# Tuning a minibinder against a DinB family protein

A phenylalanine, set beside a proline in one of the target's helices, forms a greasy patch amid glycine-rich loops. The target is a DinB family protein from Peribacillus, possibly just one domain of it, and the binder is an 85-residue minibinder.

Target sequence: MDSIFKQLQFVRGNTINSVKGLDQNTVGYQPEGFNNHIHWNYGHILTSTEMLLFKLAGKEYKYENQFPFFSGGTKPSGWEGTVATVEELTVALQEQEQRIIDTFKDSLDQSLANPIQLGGRLPLESVRDALTFCIYHEGLHQGTISSLKKVAVVQTV

Starting binder: SRPPLPLSYEDAVAVAKLKDAVADDPRLADVKTQEEFLAFVARVSRRHGATPYQIAILHQQLEDRRPEPTPEMTFKEFFIWFLIF

Folding the sequences together gives this model.
Amino acid sequence: MDSIFKQLQFVRGNTINSVKGLDQNTVGYQPEGFNNHIHWNYGHILTSTEMLLFKLAGKEYKYENQFPFFSGGTKPSGWEGTVATVEELTVALQEQEQRIIDTFKDSLDQSLANPIQLGGRLPLESVRDALTFCIYHEGLHQGTISSLKKVAVVQTV
Amino acid sequence: SRPPLPLSYEDAVAVAKLKDAVADDPRLADVKTQEEFLAFVARVSRRHGATPYQIAILHQQLEDRRPEPTPEMTFKEFFIWFLIF
């Protein structure tokens, strides 16, 4: 197995562990100065990775109808109604991890069907380019989750 | 900043599908200005059955994400960036 998949497994495991044991008040807490909260960042990892990898690779794109509250541009302060739980998102994140490995294990160097230049500067041209960026991007959201957890602890004490 | 428009589950699903429709429309590559971009998004959205409220939601989401582009970023590249970040 290519080492990038081991890195994906490591990073996704850290994502899932970062929310273990957190209650609804913690995952739903939006501090002043933040546009979102832990719950949104956790779901956004799922939807953004799906877009960056499966949609750009020209593959079937999942979770659009199941997890619409976590797409780019959404904000938790606007949400009305029932939102997918952290537990439901964990199941989907685990499914996505395995599906990435099963789909791309023999095609990492294949050209994307829909290559892009992110931010006008970063070419994503191969599946490997997109997956490398997904791992980095997930790490950014893990950092945000870590910061939100620290602020939420201060507020509840 | 302005409060977000309320987003029901049904409107969230519809808006997510509109984002796909806009991203996949090849004429997005011809858009040159912010005014043209918002009009294009509205036009594609109406073609796909969007309500005026759903268009307003998508416009608000786009307007809240001011581009932090290089001068070379096209509106297509910005739209994909917006969907990701």
């Amino acid at each position: 197995m290519d080492s990038i998949f081991k890195q994906l497994q490591f990073v996704r495991g850290n994502t899932i562990n970062s929310v273990k044991g957190l209650d609804q008040n913690t995952v739903g807490y939006q501090p002043e100065g933040f546009n979102n909260h832990i719950h949104w960042n956790y779901g956004h990892i799922l939807t953004s990775t799906e877009m960056l990898l499966f949609k750009l690779a020209g593959k079937e794109y999942k979770y659009e109808n199941q997890f619409p509250f976590f797409s780019g541009g959404t904000k938790p302060s606007g949400w009305e109604g029932t939102v997918a739980t952290v537990e439901e998102l964990t199941v989907a994140l685990q499914e996505q991890e395995q599906r990435i490995i099963d789909t791309f294990k023999d095609s990492l160097d294949q050209s994307l069907a829909n290559p892009i230049q992110l931010g006008g500067r970063l070419p994503l041209e191969s599946v490997r380019d997109a997956l490398t960026f997904c791992i980095y991007h997930e790490g950014l959201h893990q950092g945000t989750i870590s910061s939100l957890k620290k602020v939420a602890v201060v507020q509840t004490v | 900043s302005r409060p977000p428009l309320p987003l029901s589950y049904e409107d969230a699903v519809a808006v997510a599908k509109l984002k796909d429709a806009v991203a996949d429309d090849p004429r997005l590559a011809d858009v040159k200005t912010q005014e043209e971009f918002l009009a294009f998004v509205a036009r594609v959205s109406r073609r796909h059955g969007a309500t005026p409220y759903q268009i307003a939601i998508l416009h608000q989401q786009l307007e809240d994400r001011r581009p932090e582009p290089t001068p070379e970023m096209t509106f297509k590249e910005f739209f994909i960036w917006f969907l990701i970040f």

All structures, and every rise or fall in binding, are computed and have not been checked by experiment. Each mutant is made from the best design so far, the incumbent, and compared with it.

## Polar contacts of helix 1 and the binder's tail

K19R changes a lysine in the binder's helix 1 that hydrogen-bonds to the target's Ser71 and Gly72 backbone. The variant is predicted to bind more weakly than the incumbent. Arg19 still reaches Gly72 but loses Ser71, and the binder's Phe82 and Ile84 give up some packing. Arginine keeps the charge, but its broad, flat tip probably fits here less well than lysine's compact amine.

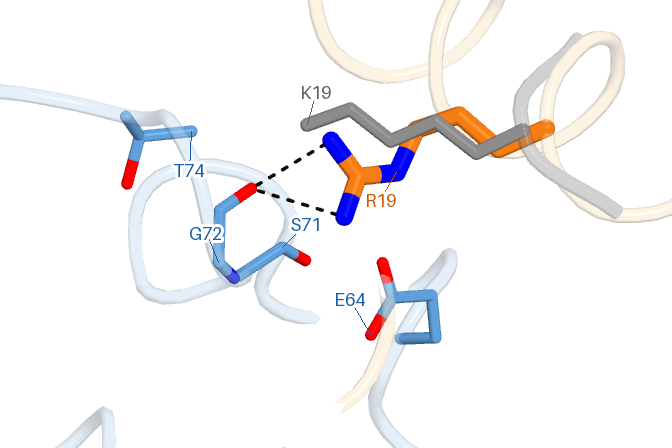
K19R beside the target's Ser71 and Gly72, with the old side chain gray, the new one orange and target residues blue, as in all the close-ups. The close-ups each come from a single predicted structure, whose polar contacts are dashed; a bond that most other predictions lack is treated as absent in the text.

The next mutant combines P6L, E77K and I84Y. Pro6 rests on the target's Glu80 and Glu77 on its Gln117, while Ile84 lies against the target's Leu52 and His137 and makes a backbone hydrogen bond to its His44. According to the prediction, this variant binds far worse than the incumbent. Leu6 stays on Glu80, and Lys77 moves to the target's Gly120. Tyr84 leaves the histidines and spreads across the target's Met51, Leu52, Leu56 and Ile116, while helix 1 loses polar contacts. The bulky ring may displace the binder, though none of the changes is tested alone.

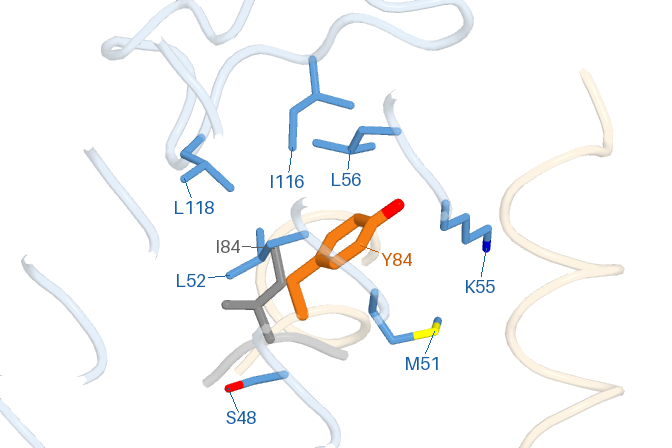
I84Y among the target's Met51, Leu52, Leu56 and Ile116.

D20A removes a carboxylate that forms a salt bridge with the target's Lys55, touches its Tyr61 and sits near its like-charged Glu64. Predicted binding is preserved, and the incumbent stays. Ala20 only grazes Tyr61 and Glu64. Losing an attraction and a repulsion together may roughly cancel out.

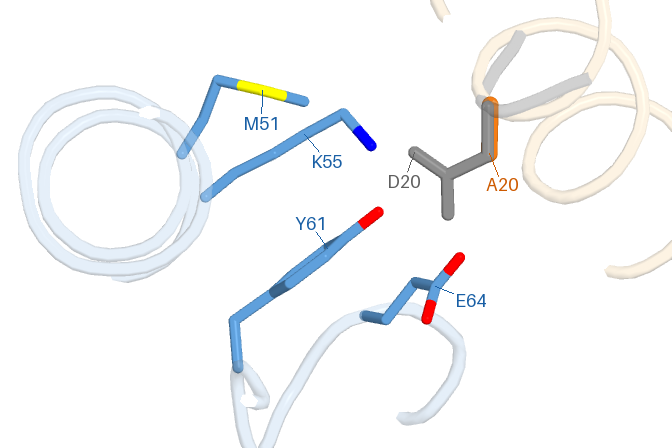
D20A near the target's Lys55, Tyr61 and Glu64.

## Helix 1 along the target's Pro68, Phe69 and Ser71

Y9F takes the hydroxyl off a tyrosine that covers the target's Pro68 and Phe69 and hydrogen-bonds to its Asn65 backbone. The mutant is expected to bind far more weakly than the incumbent. The model cannot place it reliably on the target, so there are no new contacts to read. The hydroxyl may help position helix 1, although the uncertain structure cannot confirm this.

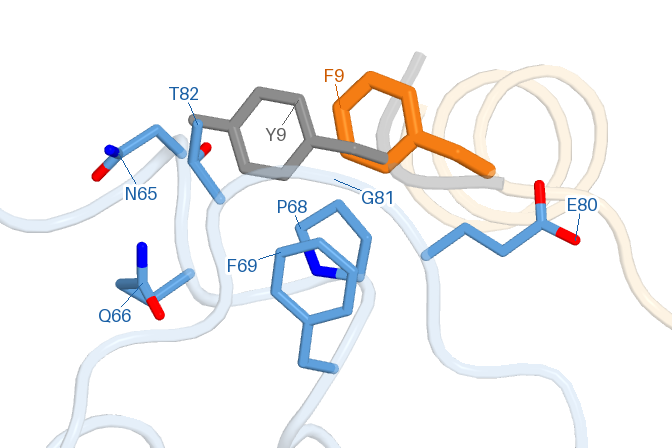
Y9F by the target's Asn65, Pro68 and Phe69.

K19L puts a hydrocarbon side chain in place of the lysine bonded to the target's Ser71 and Gly72. The prediction has it binding far worse than the incumbent. Leu19 hardly reaches either residue and has no side-chain donor to offer them. Taken with the arginine result, this suggests that the site wants a hydrogen-bond donor with lysine's reach and shape.

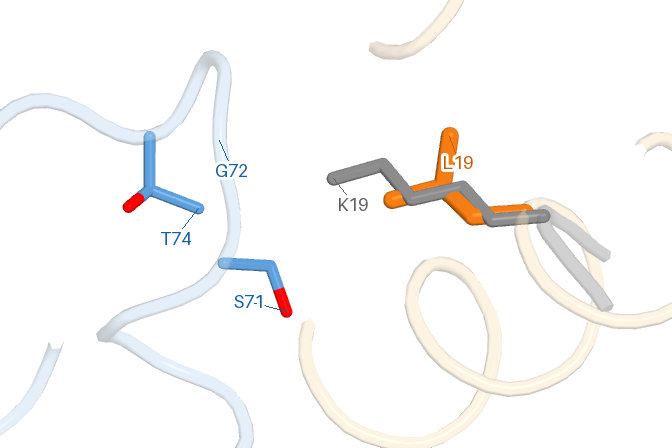
K19L next to the target's Ser71, Gly72 and Thr74.

Y9A removes both the ring that lies on the target's Pro68 and Phe69 and the hydroxyl that meets its Asn65. Computed binding is greatly diminished. Ala9 leaves the patch and merely brushes the target's Glu80 and Gly81, and the binder's Lys19 loses its bond to the target's Ser71. A methyl group is probably too short to anchor this end of the helix.

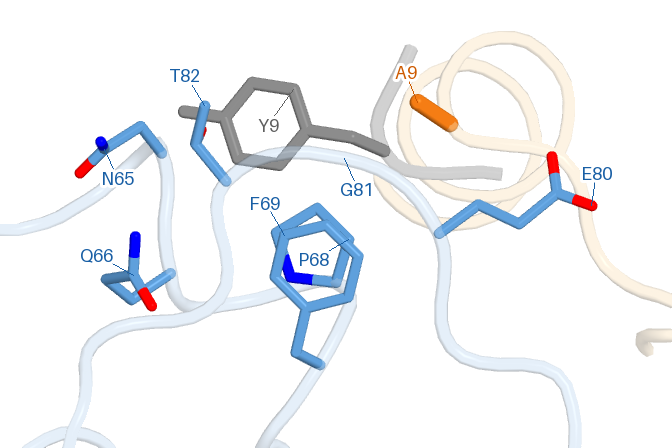
Y9A with the target's Asn65, Pro68, Phe69, Glu80 and Gly81.

A16V enlarges a helix 1 alanine that only just reaches the target's Glu64 and Pro68. This variant is predicted to bind more strongly than the incumbent. Val16 now sits snugly against those residues, though the binder's Asp20 slips off the target's Tyr61. The extra methyl groups probably fill a gap and extend the hydrophobic contact with the proline ring. A16V is carried forward in the new incumbent.

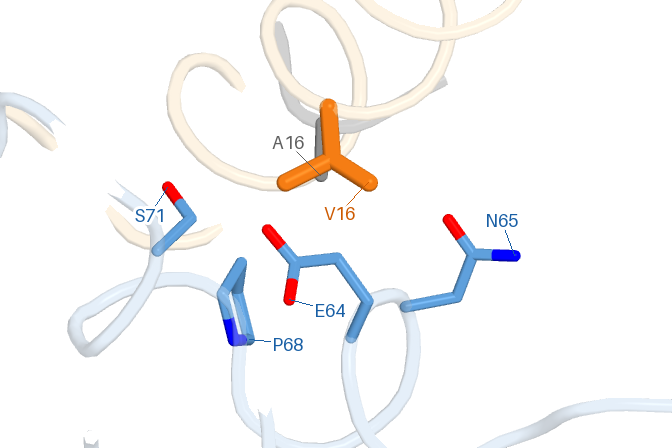
A16V facing the target's Glu64, Asn65 and Pro68.

L7K, A12V and E77F arrive together. Leu7 leans on the target's Phe69 and pairs its backbone with the target's Gly78 and Glu80. Ala12 lies against the target's Pro68 and Phe69, and Glu77 now touches its Gly120. According to the prediction, the mutant binds far worse than the incumbent, and no dependable bound arrangement emerges. A charge beside Phe69 or crowding at binder position 12 could be responsible, but so could E77F.

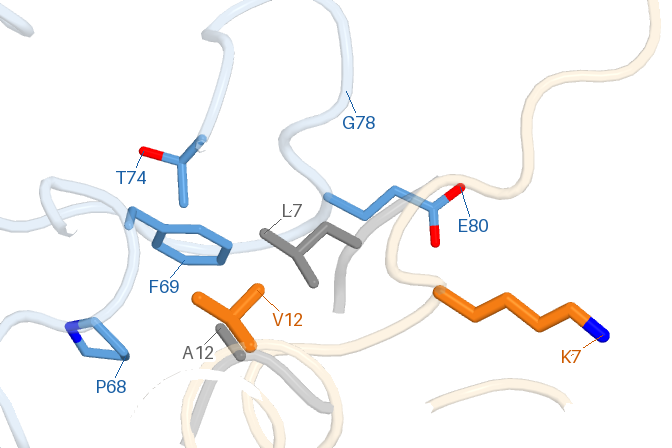
L7K and A12V near the target's Pro68 and Phe69, with the variant laid onto the earlier design's pose.

Another mutant carries Y9R, E35D and E72G. In this incumbent, Tyr9 covers the target's Pro68 and Phe69, though its hydrogen bond is no longer seen. Glu72 touches the target's Arg121, and Glu35 makes no lasting contact. Modelled binding is preserved, and the incumbent stays. Arg9 lies across the same patch and hydrogen-bonds to the target's Gln66 backbone, while Asp35 and Gly72 of the binder stay clear of the target. Like tyrosine, arginine offers a long body with a donor at the tip, which may explain why it is tolerated where phenylalanine and alanine are not.

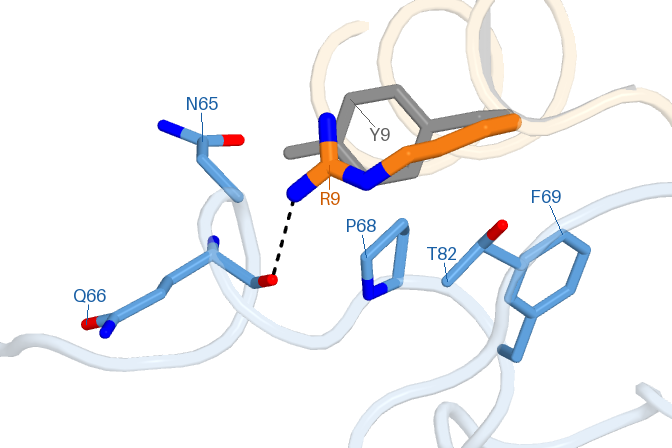
Y9R alongside the target's Gln66, Pro68 and Phe69.

## The binder's N-terminal loop and helix 5

L7M, H48E and P69M change the leucine that rests on the target's Phe69, plus two binder residues with no persistent target contact. The variant is expected to bind more strongly than the incumbent. Met7 keeps Phe69 and the backbone pairing with the target's Gly78 and Glu80, and also reaches its Thr74. Elsewhere, the binder's Asp20 returns to the target's Tyr61, and its Trp81 meets the target's Gly119. Flexible methionine may fit this surface better, but Glu48 and Met69, still off the interface, could act through the binder's fold. All three changes pass into the new incumbent.

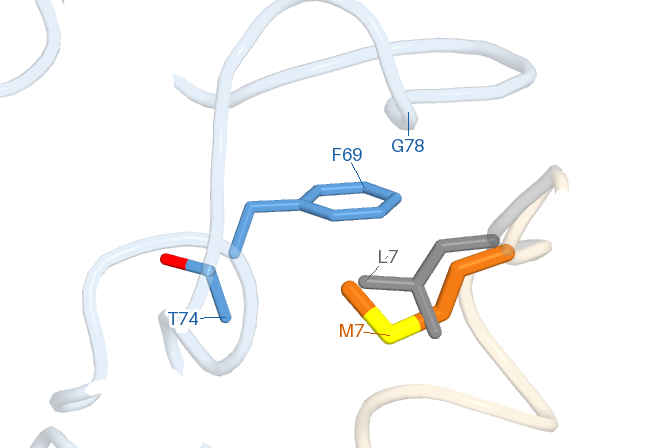
L7M with the target's Phe69, Thr74 and Gly78.

I84L moves the branch point of the helix 5 residue that touches the target's Leu52 and His137 and bonds through its backbone to His44. By the prediction, it binds about as well as the incumbent, which stays. Leu84 rests on the target's Met51 and Leu52, and the binder's Phe85 takes over the His44 bond. This hydrophobic pocket seems to accept more than one aliphatic shape.

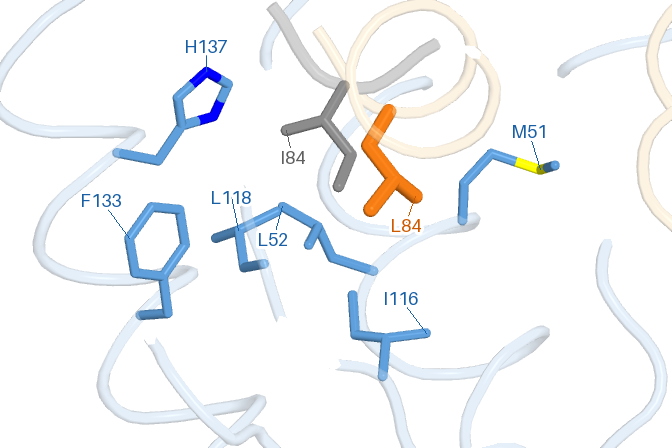
I84L among the target's Met51, Leu52 and His137.

Q61L, E72K and F82M come next. Gln61 rests on the target's Gly73, Glu72 now forms a salt bridge with its Arg121, and Phe82 covers its Gly72 and Gly73. Predicted binding is sharply diminished. Leu61 keeps its contact, but Lys72 loses the bridge and only skims the target's Gly120, and Met82 scarcely meets the target's Gly72. Glycines leave backbone exposed for a flat ring to lie on, so losing the phenylalanine may matter. Placing a positive charge near Arg121 may also hurt, and the effects cannot be separated.

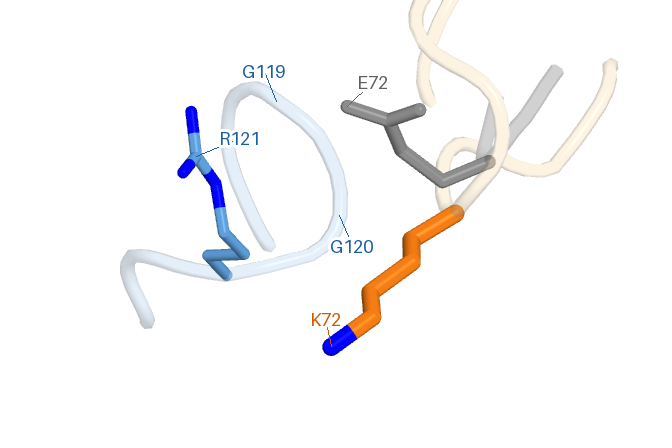
E72K by the target's Gly119, Gly120 and Arg121.

## The rim and its hydrophobic patches

P6H, D20E and E77N alter the interface's edges. Pro6 touches the target's Glu80, Asp20 bridges to its Lys55 and hydrogen-bonds to its Tyr61, and Glu77 lightly brushes its Gln117 and Gly120. The variant is expected to bind on par with the incumbent, which is retained. His6 makes only glancing contact, and Asn77 settles on Gly120. Glu20 keeps Tyr61 but loses both the salt bridge and the repulsion from the target's Glu64, echoing the apparent trade-off in D20A.

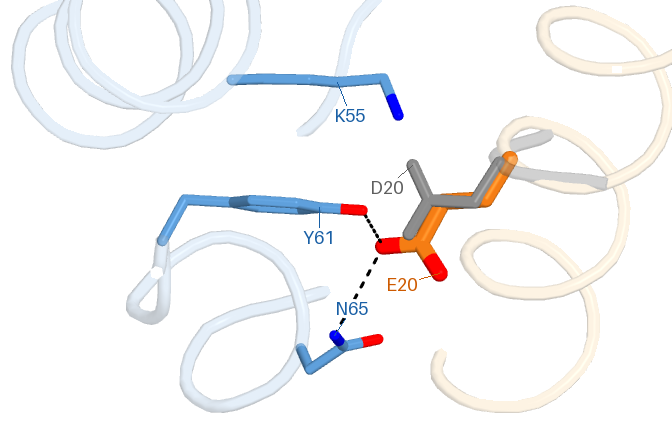
D20E near the target's Lys55, Tyr61 and Asn65.

P6Y, Y9I and D24E replace the proline on the target's Glu80, the tyrosine on its Pro68 and Phe69, and an aspartate paired with its Lys55. According to the prediction, this mutant binds worse than the incumbent. Tyr6 touches the target's Gly78 and Glu80, and Ile9 still covers the patch, but Glu24 loses the salt bridge. That loss, or isoleucine's lack of a polar tip, may account for the decline.

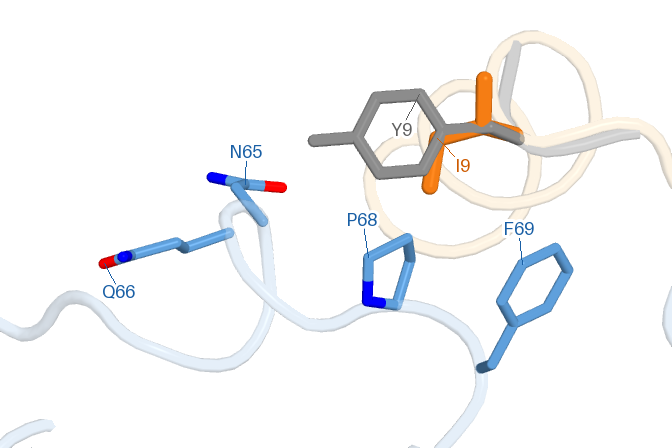
Y9I beside the target's Asn65, Pro68 and Phe69.

Y9R returns with I80F and I84M. Tyr9 lies on the target's Pro68 and Phe69, Ile80 on its Ile116, and Ile84 on its Leu52 and His137. Computed binding is preserved, so the incumbent stands. Arg9 covers the patch and bonds to the target's Asn65 and Gln66 backbone, and Phe80 stays on Ile116. Met84 touches the target's Met51 and Leu52, with a backbone bond to His137, while the binder's Leu83 and Phe85 lose some packing. Gains and losses seem to balance.

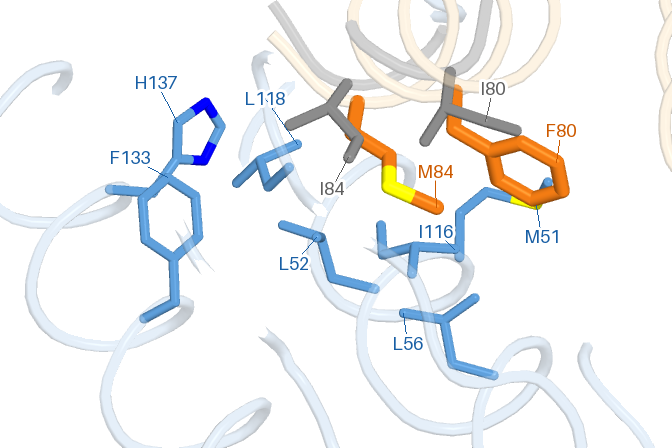
I84M and I80F among the target's Met51, Leu52, Ile116 and His137.

A12L, E72P and E77R change the alanine against the target's Pro68 and Phe69, the glutamate paired with its Arg121, and the glutamate grazing its Gln117 and Gly120. This variant is expected to bind far more weakly than the incumbent, and its position on the target is left uncertain. Leucine may overcrowd the patch, as valine may have done, but proline could distort the binder's loop and Arg77 adds positive charge near the target's Arg121.

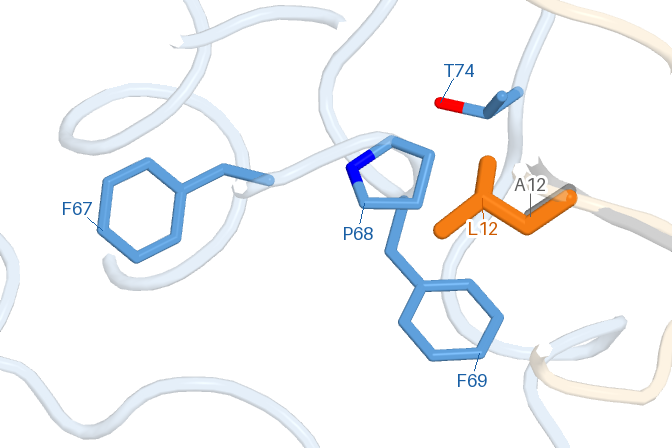
A12L by the target's Pro68 and Phe69, with the variant laid onto the earlier design's pose.

## What the predictions favor at this site

The best design carries L7M, A16V, H48E and P69M. It is predicted to bind far better than the start, with a confidently modelled interface.

Final binder: SRPPLPMSYEDAVAVVKLKDAVADDPRLADVKTQEEFLAFVARVSRREGATPYQIAILHQQLEDRRPEMTPEMTFKEFFIWFLIF

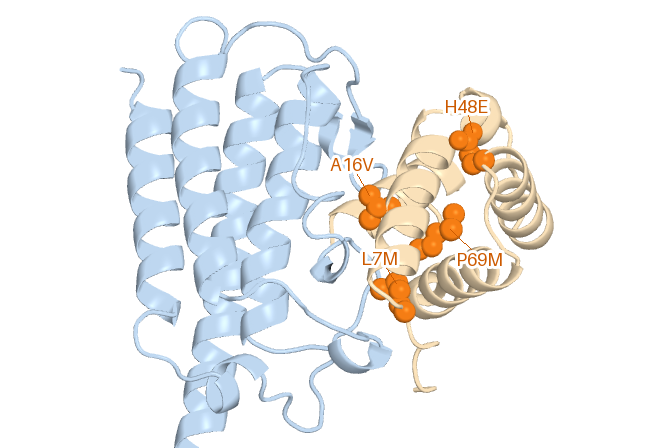
The final complex, with the target pale blue, the binder pale orange and side chains that differ from the start shown as orange spheres.

Around the target's Pro68 and Phe69, the predictions favor close hydrophobic cover from binder positions 7, 9, 12 and 16. Valine at 16 is the one gain traced to a single change, while methionine at 7 succeeds as part of a group. Position 9 does best with a long side chain ending in a donor, tyrosine or arginine. Alanine is the cautious choice at 12, although larger residues are tried only alongside other changes.

The target's Ser71 and Gly72 favor lysine at binder position 19, whereas position 20 is forgiving. At the other end, the binder's Ile80, Leu83, Ile84 and Phe85 cover the hydrophobic surface around the target's Met51, Leu52, Ile116 and Phe133, and position 84 also accepts leucine or methionine.

The clearest things to avoid are replacing the binder's Lys19 with arginine or leucine, and trimming its Tyr9 to phenylalanine or alanine. Combined changes also warn, less firmly, against tyrosine at 84, positive charge at 7, 72 or 77, and giving up the binder's Phe82 ring or Asp24 salt bridge.